# Sequence variants of a minibinder against a periplasmic mercury ion-binding protein

Our target is a periplasmic mercury ion-binding protein from Nitrobacteraceae. The site we are looking at is a patch of helical surface together with the loops beside it, and the binder is a 90-residue minibinder.

Here is the target sequence: MTKFPTSLALGLLIISSGGAMAEQRTVTLAVDNMYCEACPYMIKKTIEKVSGVSKVTVSFKEKTAIVVFDDARAEVNDLTNATTSAGFPSAPKR

And here is the starting design: SADAAAIQAFLDFLFRMLDEAKAEMYKGKPIDELVAYVKEQFEKEFGGKVRPKMMRIMKANLDLMVDYLHIENEEVKEDLKTGKPHHHHQ

Folding the sequences together gives this model.
Amino acid sequence: MTKFPTSLALGLLIISSGGAMAEQRTVTLAVDNMYCEACPYMIKKTIEKVSGVSKVTVSFKEKTAIVVFDDARAEVNDLTNATTSAGFPSAPKR
Amino acid sequence: SADAAAIQAFLDFLFRMLDEAKAEMYKGKPIDELVAYVKEQFEKEFGGKVRPKMMRIMKANLDLMVDYLHIENEEVKEDLKTGKPHHHHQ
């Protein structure tokens, strides 16, 4: 007589409903006072110190910083406040 | 305003120091001496002459510039080793 008692379909329990995964966002900042050869480096390092920032690309020619960040950990104002406090006022470009 | 003028004077200072330091690097001046010189000139030009908050901002940026000088010094050392001058990598 066969019993079918042990259907151990202990499948992979994959779905833990995430709350929202943190999302990467990209913003382009127009950055003032970027006049010197070291300014892009200083701006990049200043932005990189903000918690949640993953990538910073500074263009001397365009006077911009393109910032990739975790929008659960940082906001655009955190970025612009950091550069402004360092003497490089910035604002989103769109 | 006084703060805007101070920021401009500081950016002009950074520009001059970068030019001077790079030239001295190609003459073989040790990086530690260049860093000490830059910090001495900074205190001479700005020490006690700007508001404390502005001084803190300037010092933080000076630290980043010093980091940049170390990076540039490694490029210059490679140039001198290979005989091929670099102008600027970044």

On the target, one loop supplies N33, Y35, C36 and the acidic E37. It leads into a helix carrying A38, Y41, M42 and K45, while S85, A86, G87 and F88 form another part of the site.

The binder meets this surface with helices 1 and 3. From helix 1, L11 rests on target N33 and Y35, L14 on target M42, and F15 on target C36. Helix 3 runs past target A86 and M42 to reach Y41 and E37.

Every structure and outcome here is a computer prediction, and no binding has been measured. We compare each variant with the parent sequence, meaning the best design up to that point.

1. We begin with L64A/D67G, in helix 3, which ranks far lower than the parent sequence. In the parent, binder L64 lies against target M42 and binder D67 against target Y41. The variant cannot be placed reliably on the target. Both edits remove side-chain surface, and glycine also tends to loosen a helix, so either could be responsible.

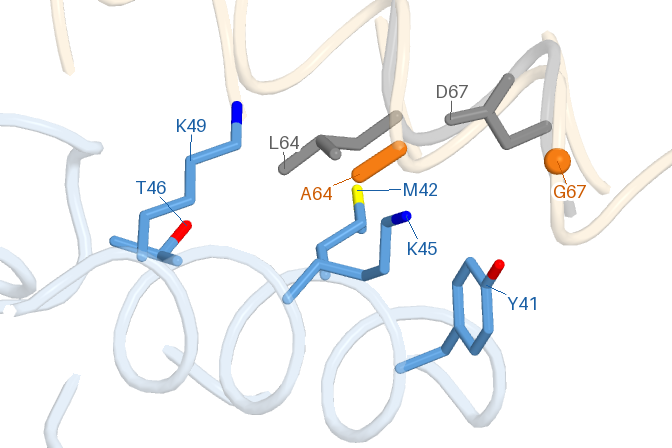
L64A/D67G near target Y41, M42 and K45, with old side chains in gray, new ones in orange and target residues in blue. Only one of the repeated predictions is pictured each time, with dashes for its possible hydrogen bonds; the text follows the consensus of the predictions, so the two can differ.

2. With L14Y, in helix 1, predicted binding is much weaker. The leucine sits against target M42, but the tyrosine variant has no dependable binding position. A plausible reading is that a larger, stiffer ring with a polar tip does not fit the space the leucine fills.

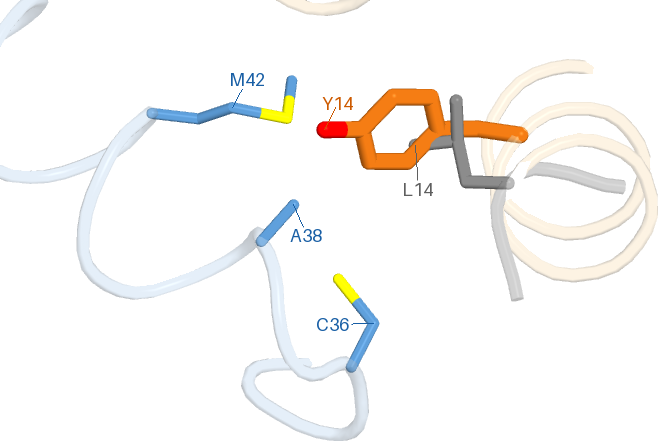
L14Y beside target C36, A38 and M42.

3. M65F, in helix 3, ranks far higher and becomes the parent sequence. The methionine only grazes target M42, whereas the phenylalanine settles against both target A38 and M42. Binder L18, meanwhile, trades its contact with target A38 for one with E37. The ring probably helps by covering a hydrophobic patch that the flexible methionine leaves loosely filled.

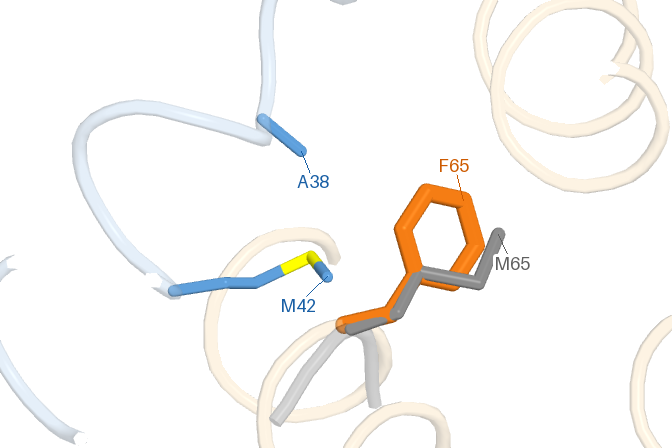
M65F with target A38 and M42.

4. Y68F/I71Y, farther along helix 3, is predicted to bind much worse. Binder F68 still lies across target E37, A38 and Y41, but without the hydroxyl it loses the parent's hydrogen bond to E37. At binder position 71, isoleucine contacts target Y41 and tyrosine finds no lasting partner. Either loss could matter, and this pair cannot separate them.

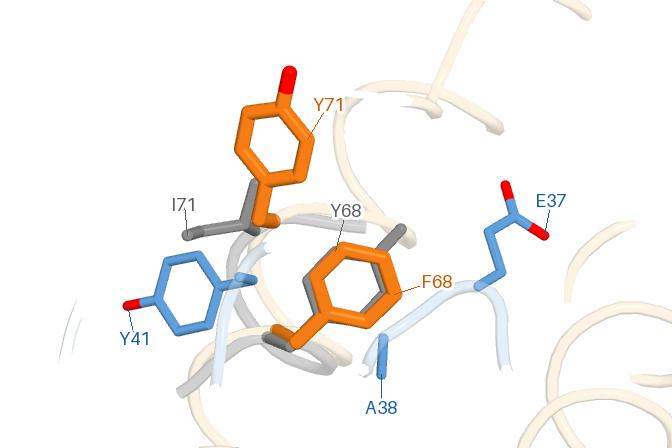
Y68F/I71Y with target E37, A38 and Y41.

5. Now L14Y is made with F65 in place, and it ranks far lower. This time the tyrosine is modelled against target M42, just as the leucine is, so the contacts alone do not explain the drop. The same result on two parents suggests that side-chain shape or polarity matters here.

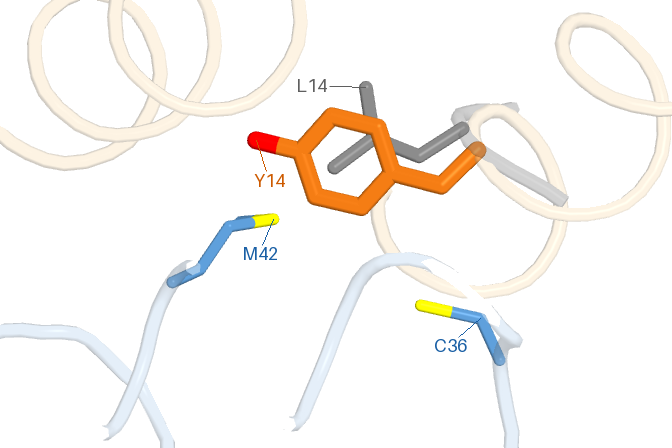
L14Y next to target C36 and M42.

6. For K22I, in helix 1, predicted binding is weaker. The lysine forms a salt bridge with target E37, while the short, uncharged isoleucine makes no consistent contact. Binder I57 also loses touch with target A86. The likeliest cost is the missing positive partner for the glutamate.

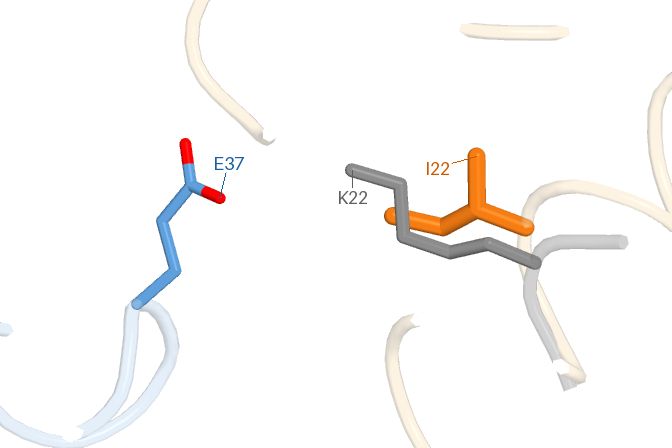
K22I and target E37.

7. Q8K/L18G, both in helix 1, ranks higher, so these edits join F65 in the parent sequence. Binder Q8 rests on target Y35, which the lysine only brushes, and the glycine gives up the contact of binder L18 with target E37. Having less contact does not readily explain a gain. Perhaps removing a greasy side chain from beside a charge helps, but we cannot credit either edit individually.

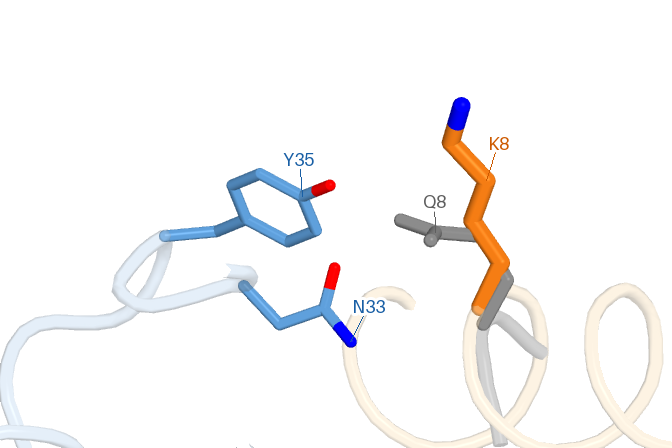
Q8K near target N33 and Y35.

8. L64A/H89N gives much weaker predicted binding. Binder L64 spans target M42 and K45, and alanine reaches only M42. In the loop at the binder's tail, H89 touches and hydrogen-bonds to target E37, while asparagine holds neither interaction. Thinner packing on helix 3 and the lost tail contact are both candidate causes.

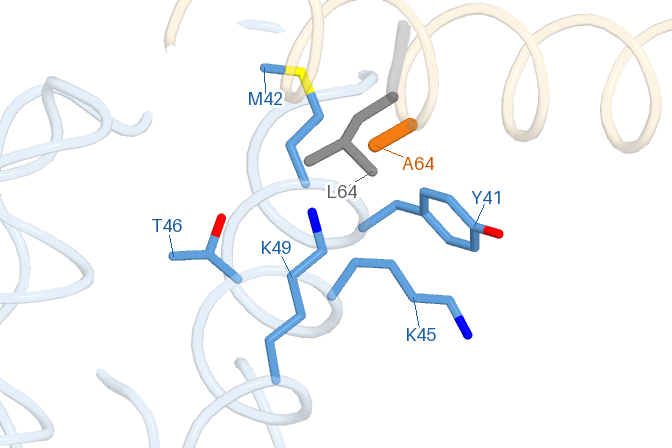
L64A with target Y41, M42 and K45.

9. F15Q/K22I, in helix 1, ranks far lower. Glutamine stays against target C36, where the phenylalanine sits, but the salt bridge from binder K22 to target E37 disappears. The binder also shifts, separating its L14 from target M42 and its I57 from target A86. Binder E72 moves away from the like-charged target E37, evidently without making up the difference. The drop exceeds that of K22I alone on an earlier parent, which hints that the ring at position 15 helps seat the helix.

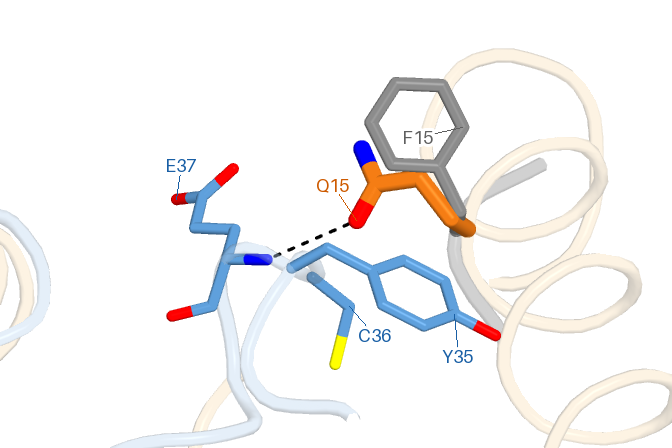
F15Q beside target Y35, C36 and E37.

10. H89R leaves the ranking about the same, and the parent sequence stays. Arginine keeps neither the histidine's hydrogen bond nor its packing with target E37, so that tail contact appears dispensable. By inference, L64A is the more likely source of the loss in variant 8.

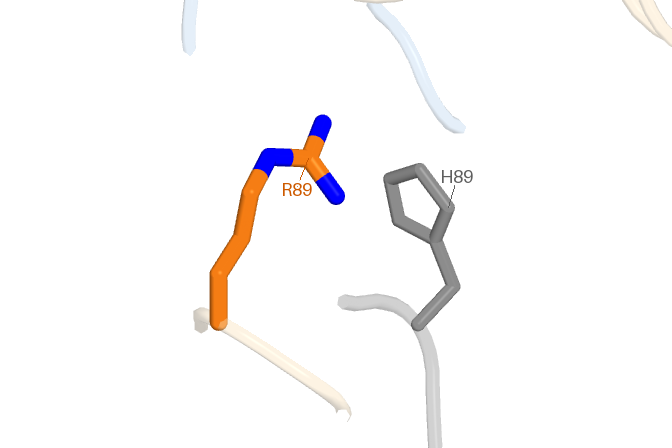
H89R, with the old binder laid onto the new pose and no target residue close enough to draw.

11. With Y68L, the binder is predicted to bind far worse. In the current parent, this helix 3 tyrosine covers target E37, A38 and Y41, and with leucine there is no trustworthy arrangement of the complex. Leucine is hydrophobic and suits a helix, so what is missing is probably the reach and flat face of the aromatic side chain.

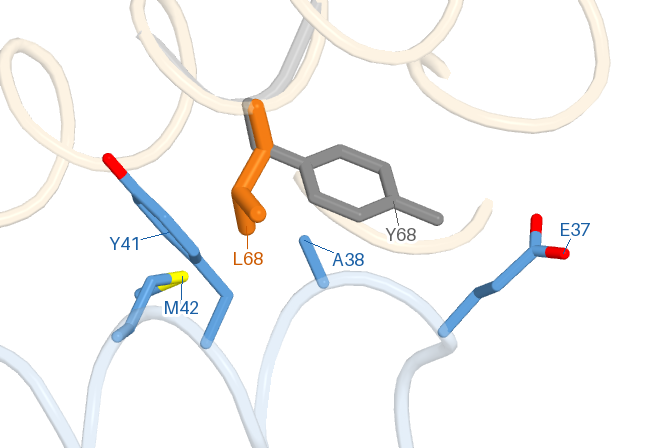
Y68L, laid onto the earlier design's pose, with target E37, A38, Y41 and M42.

12. N61V/I71Y, both in helix 3, ranks much lower. Binder N61 touches target M42 and hydrogen-bonds to the backbone of target A86. Valine touches both residues but cannot form that bond, while binder Y71 keeps the isoleucine's contact with target Y41. Elsewhere, binder I7, I57 and L64 lose target G87, A86 and K45, respectively, which suggests a wider loosening of the interface.

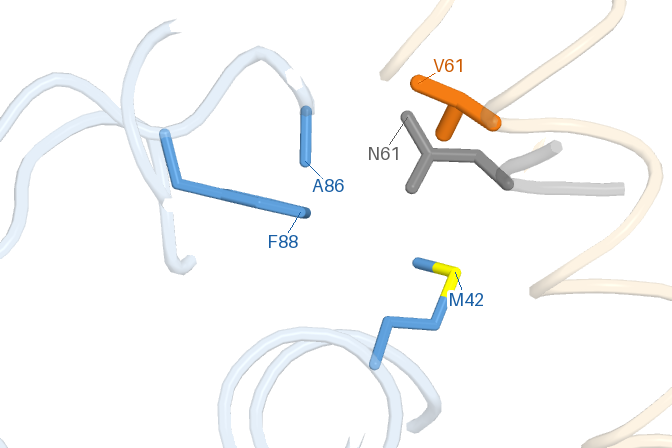
N61V with target M42, A86 and F88.

13. N61V by itself ranks lower. Valine sits against target A86 without the backbone hydrogen bond or the contact with target M42, and binder I57 again parts from A86. The asparagine's amide may hold this stretch of helix in register. Since variant 12 falls further, I71Y seems to carry its own cost, at least alongside V61.

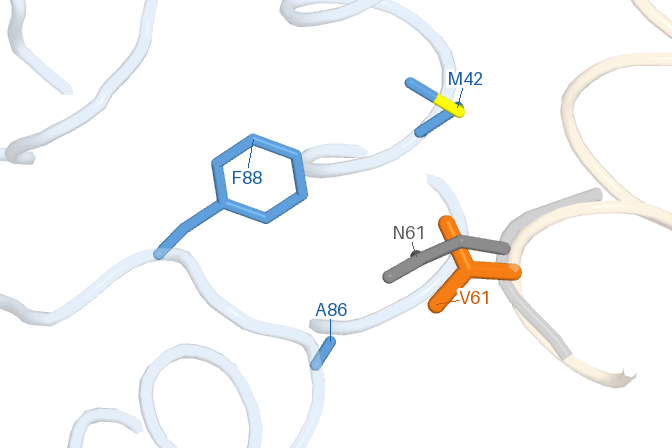
N61V alone, near target M42, A86 and F88.

14. Predicted binding is weaker for I57S/L64F, in helix 3. Serine exchanges the isoleucine's packing against target A86 for a hydrogen bond to the backbone of target S85. Phenylalanine keeps the leucine's contacts with target M42 and K45 and also reaches K49. So extra contacts need not improve a design. Lost hydrophobic cover at position 57 or excess bulk at 64 could outweigh them.

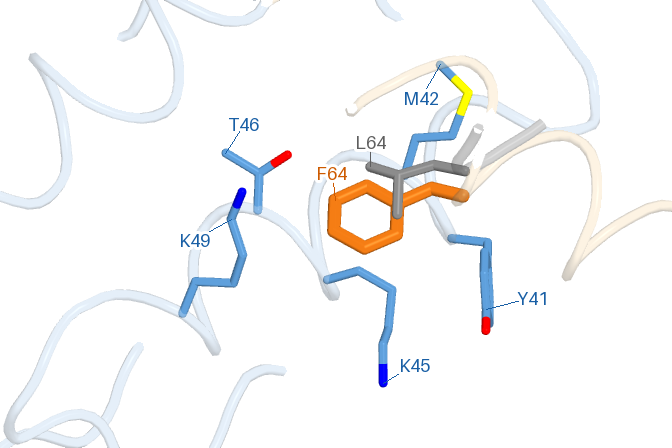
L64F with target M42, K45 and K49.

15. L14P/I71V ranks far below the parent sequence. Binder L14 and I71 normally meet target M42 and Y41, respectively, but this variant's placement is too uncertain to read contacts from. Proline interrupts a helix's backbone hydrogen bonds, making it the natural suspect, though the shorter valine may contribute.

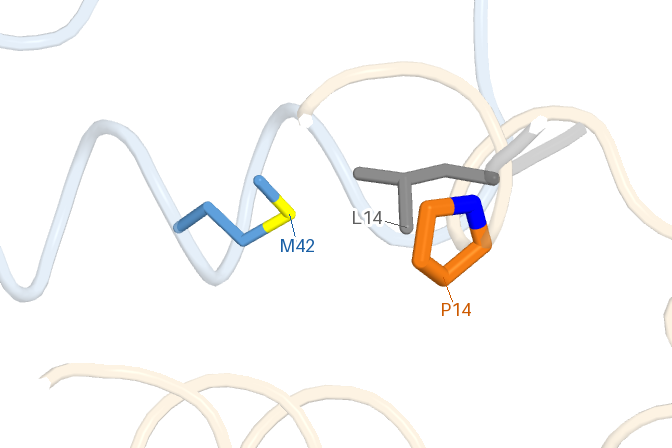
L14P, laid onto the earlier design's pose, beside target M42.

16. I57T/L64M is predicted to bind worse. Threonine leaves the isoleucine's place on target A86 and only skims S85, while methionine keeps the leucine's contact with target M42 but loses K45. As in variant 14, the two effects are entangled, but the original pair of branched hydrophobic residues seems to fit more snugly.

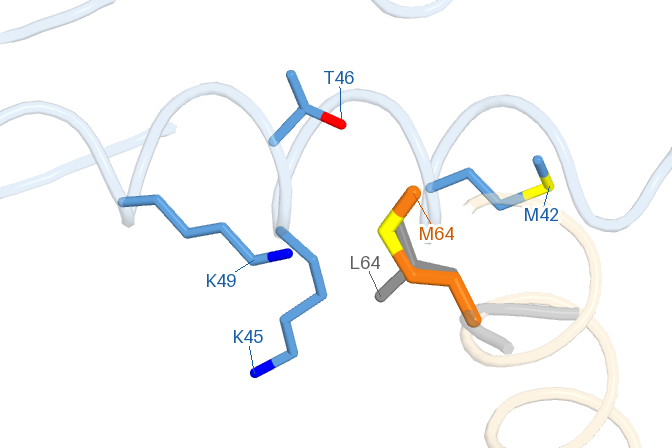
L64M near target M42, K45, T46 and K49.

17. E20I, in helix 1, makes essentially no difference to predicted binding and is not carried forward. Neither side chain engages the target consistently, which probably explains why even removing a charge has so little effect.

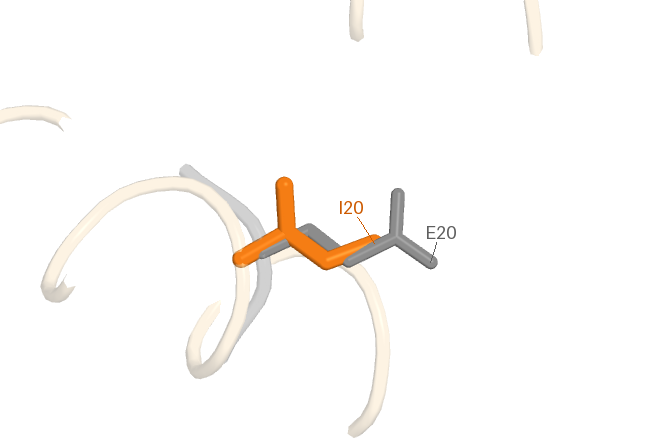
E20I, with no target residue near enough to be drawn.

18. I7M, near the start of helix 1, ranks higher and is kept. Both isoleucine and methionine lie against target G87, so no new partner accounts for the gain. Glycine leaves the loop backbone accessible, and a longer, more flexible side chain may settle onto it more comfortably.

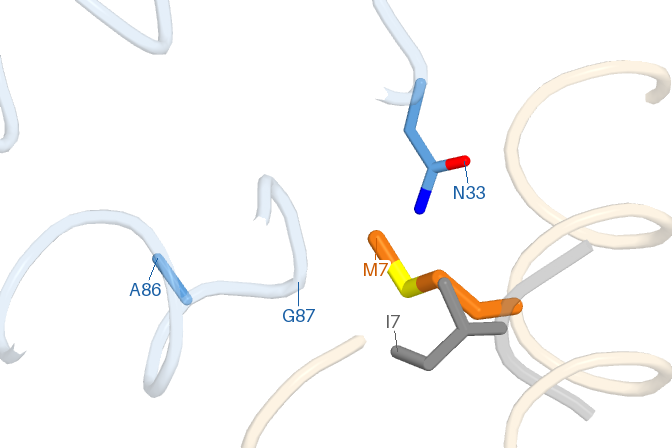
I7M with target N33, A86 and G87.

The best design overall is therefore variant 18, which carries I7M/Q8K/L18G/M65F. It ranks far higher than the starting design, and its interface is predicted with confidence.

Here is its sequence: SADAAAMKAFLDFLFRMGDEAKAEMYKGKPIDELVAYVKEQFEKEFGGKVRPKMMRIMKANLDLFVDYLHIENEEVKEDLKTGKPHHHHQ

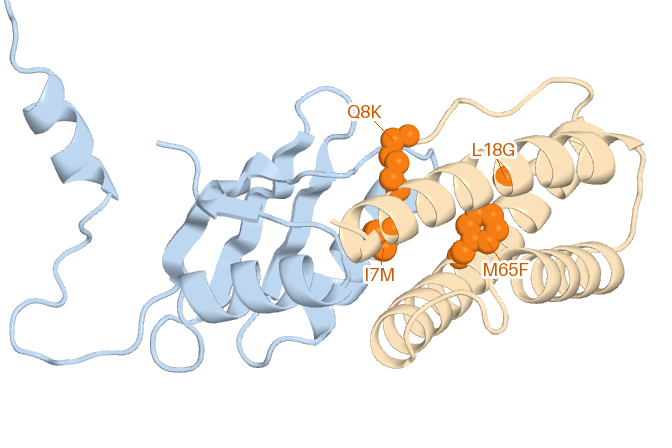
The whole final complex, with the target in pale blue, the binder in pale orange and side chains that differ from the start as orange spheres.

So what does this target want from a binder? The predictions favor closely fitted hydrophobic cover over target A38, Y41 and M42. On the binder, that means phenylalanine at 65, the largest gain we have seen, with tyrosine at 68 and leucine at 14. Paired edits also point, less directly, to leucine at 64, isoleucine at 57 and 71, and phenylalanine at 15.

Around that center, they favor methionine at binder position 7 against target G87, and asparagine at 61 to bond with the backbone of target A86. Lysine is preferred to isoleucine at 22, although its salt bridge to target E37 is not among the final design's contacts. Binder K8 and G18 are supported only as a pair. Binder L11 covers target N33, Y35 and F88, and binder D67 meets target Y41, but neither is varied alone.

The predictions argue against tyrosine at binder positions 14 or 71, leucine at 68 and valine at 61, and probably against shrinking 64 or putting proline in helix 1. Throughout, they favor a side chain whose shape and chemistry suit its spot over one that simply touches more of the target.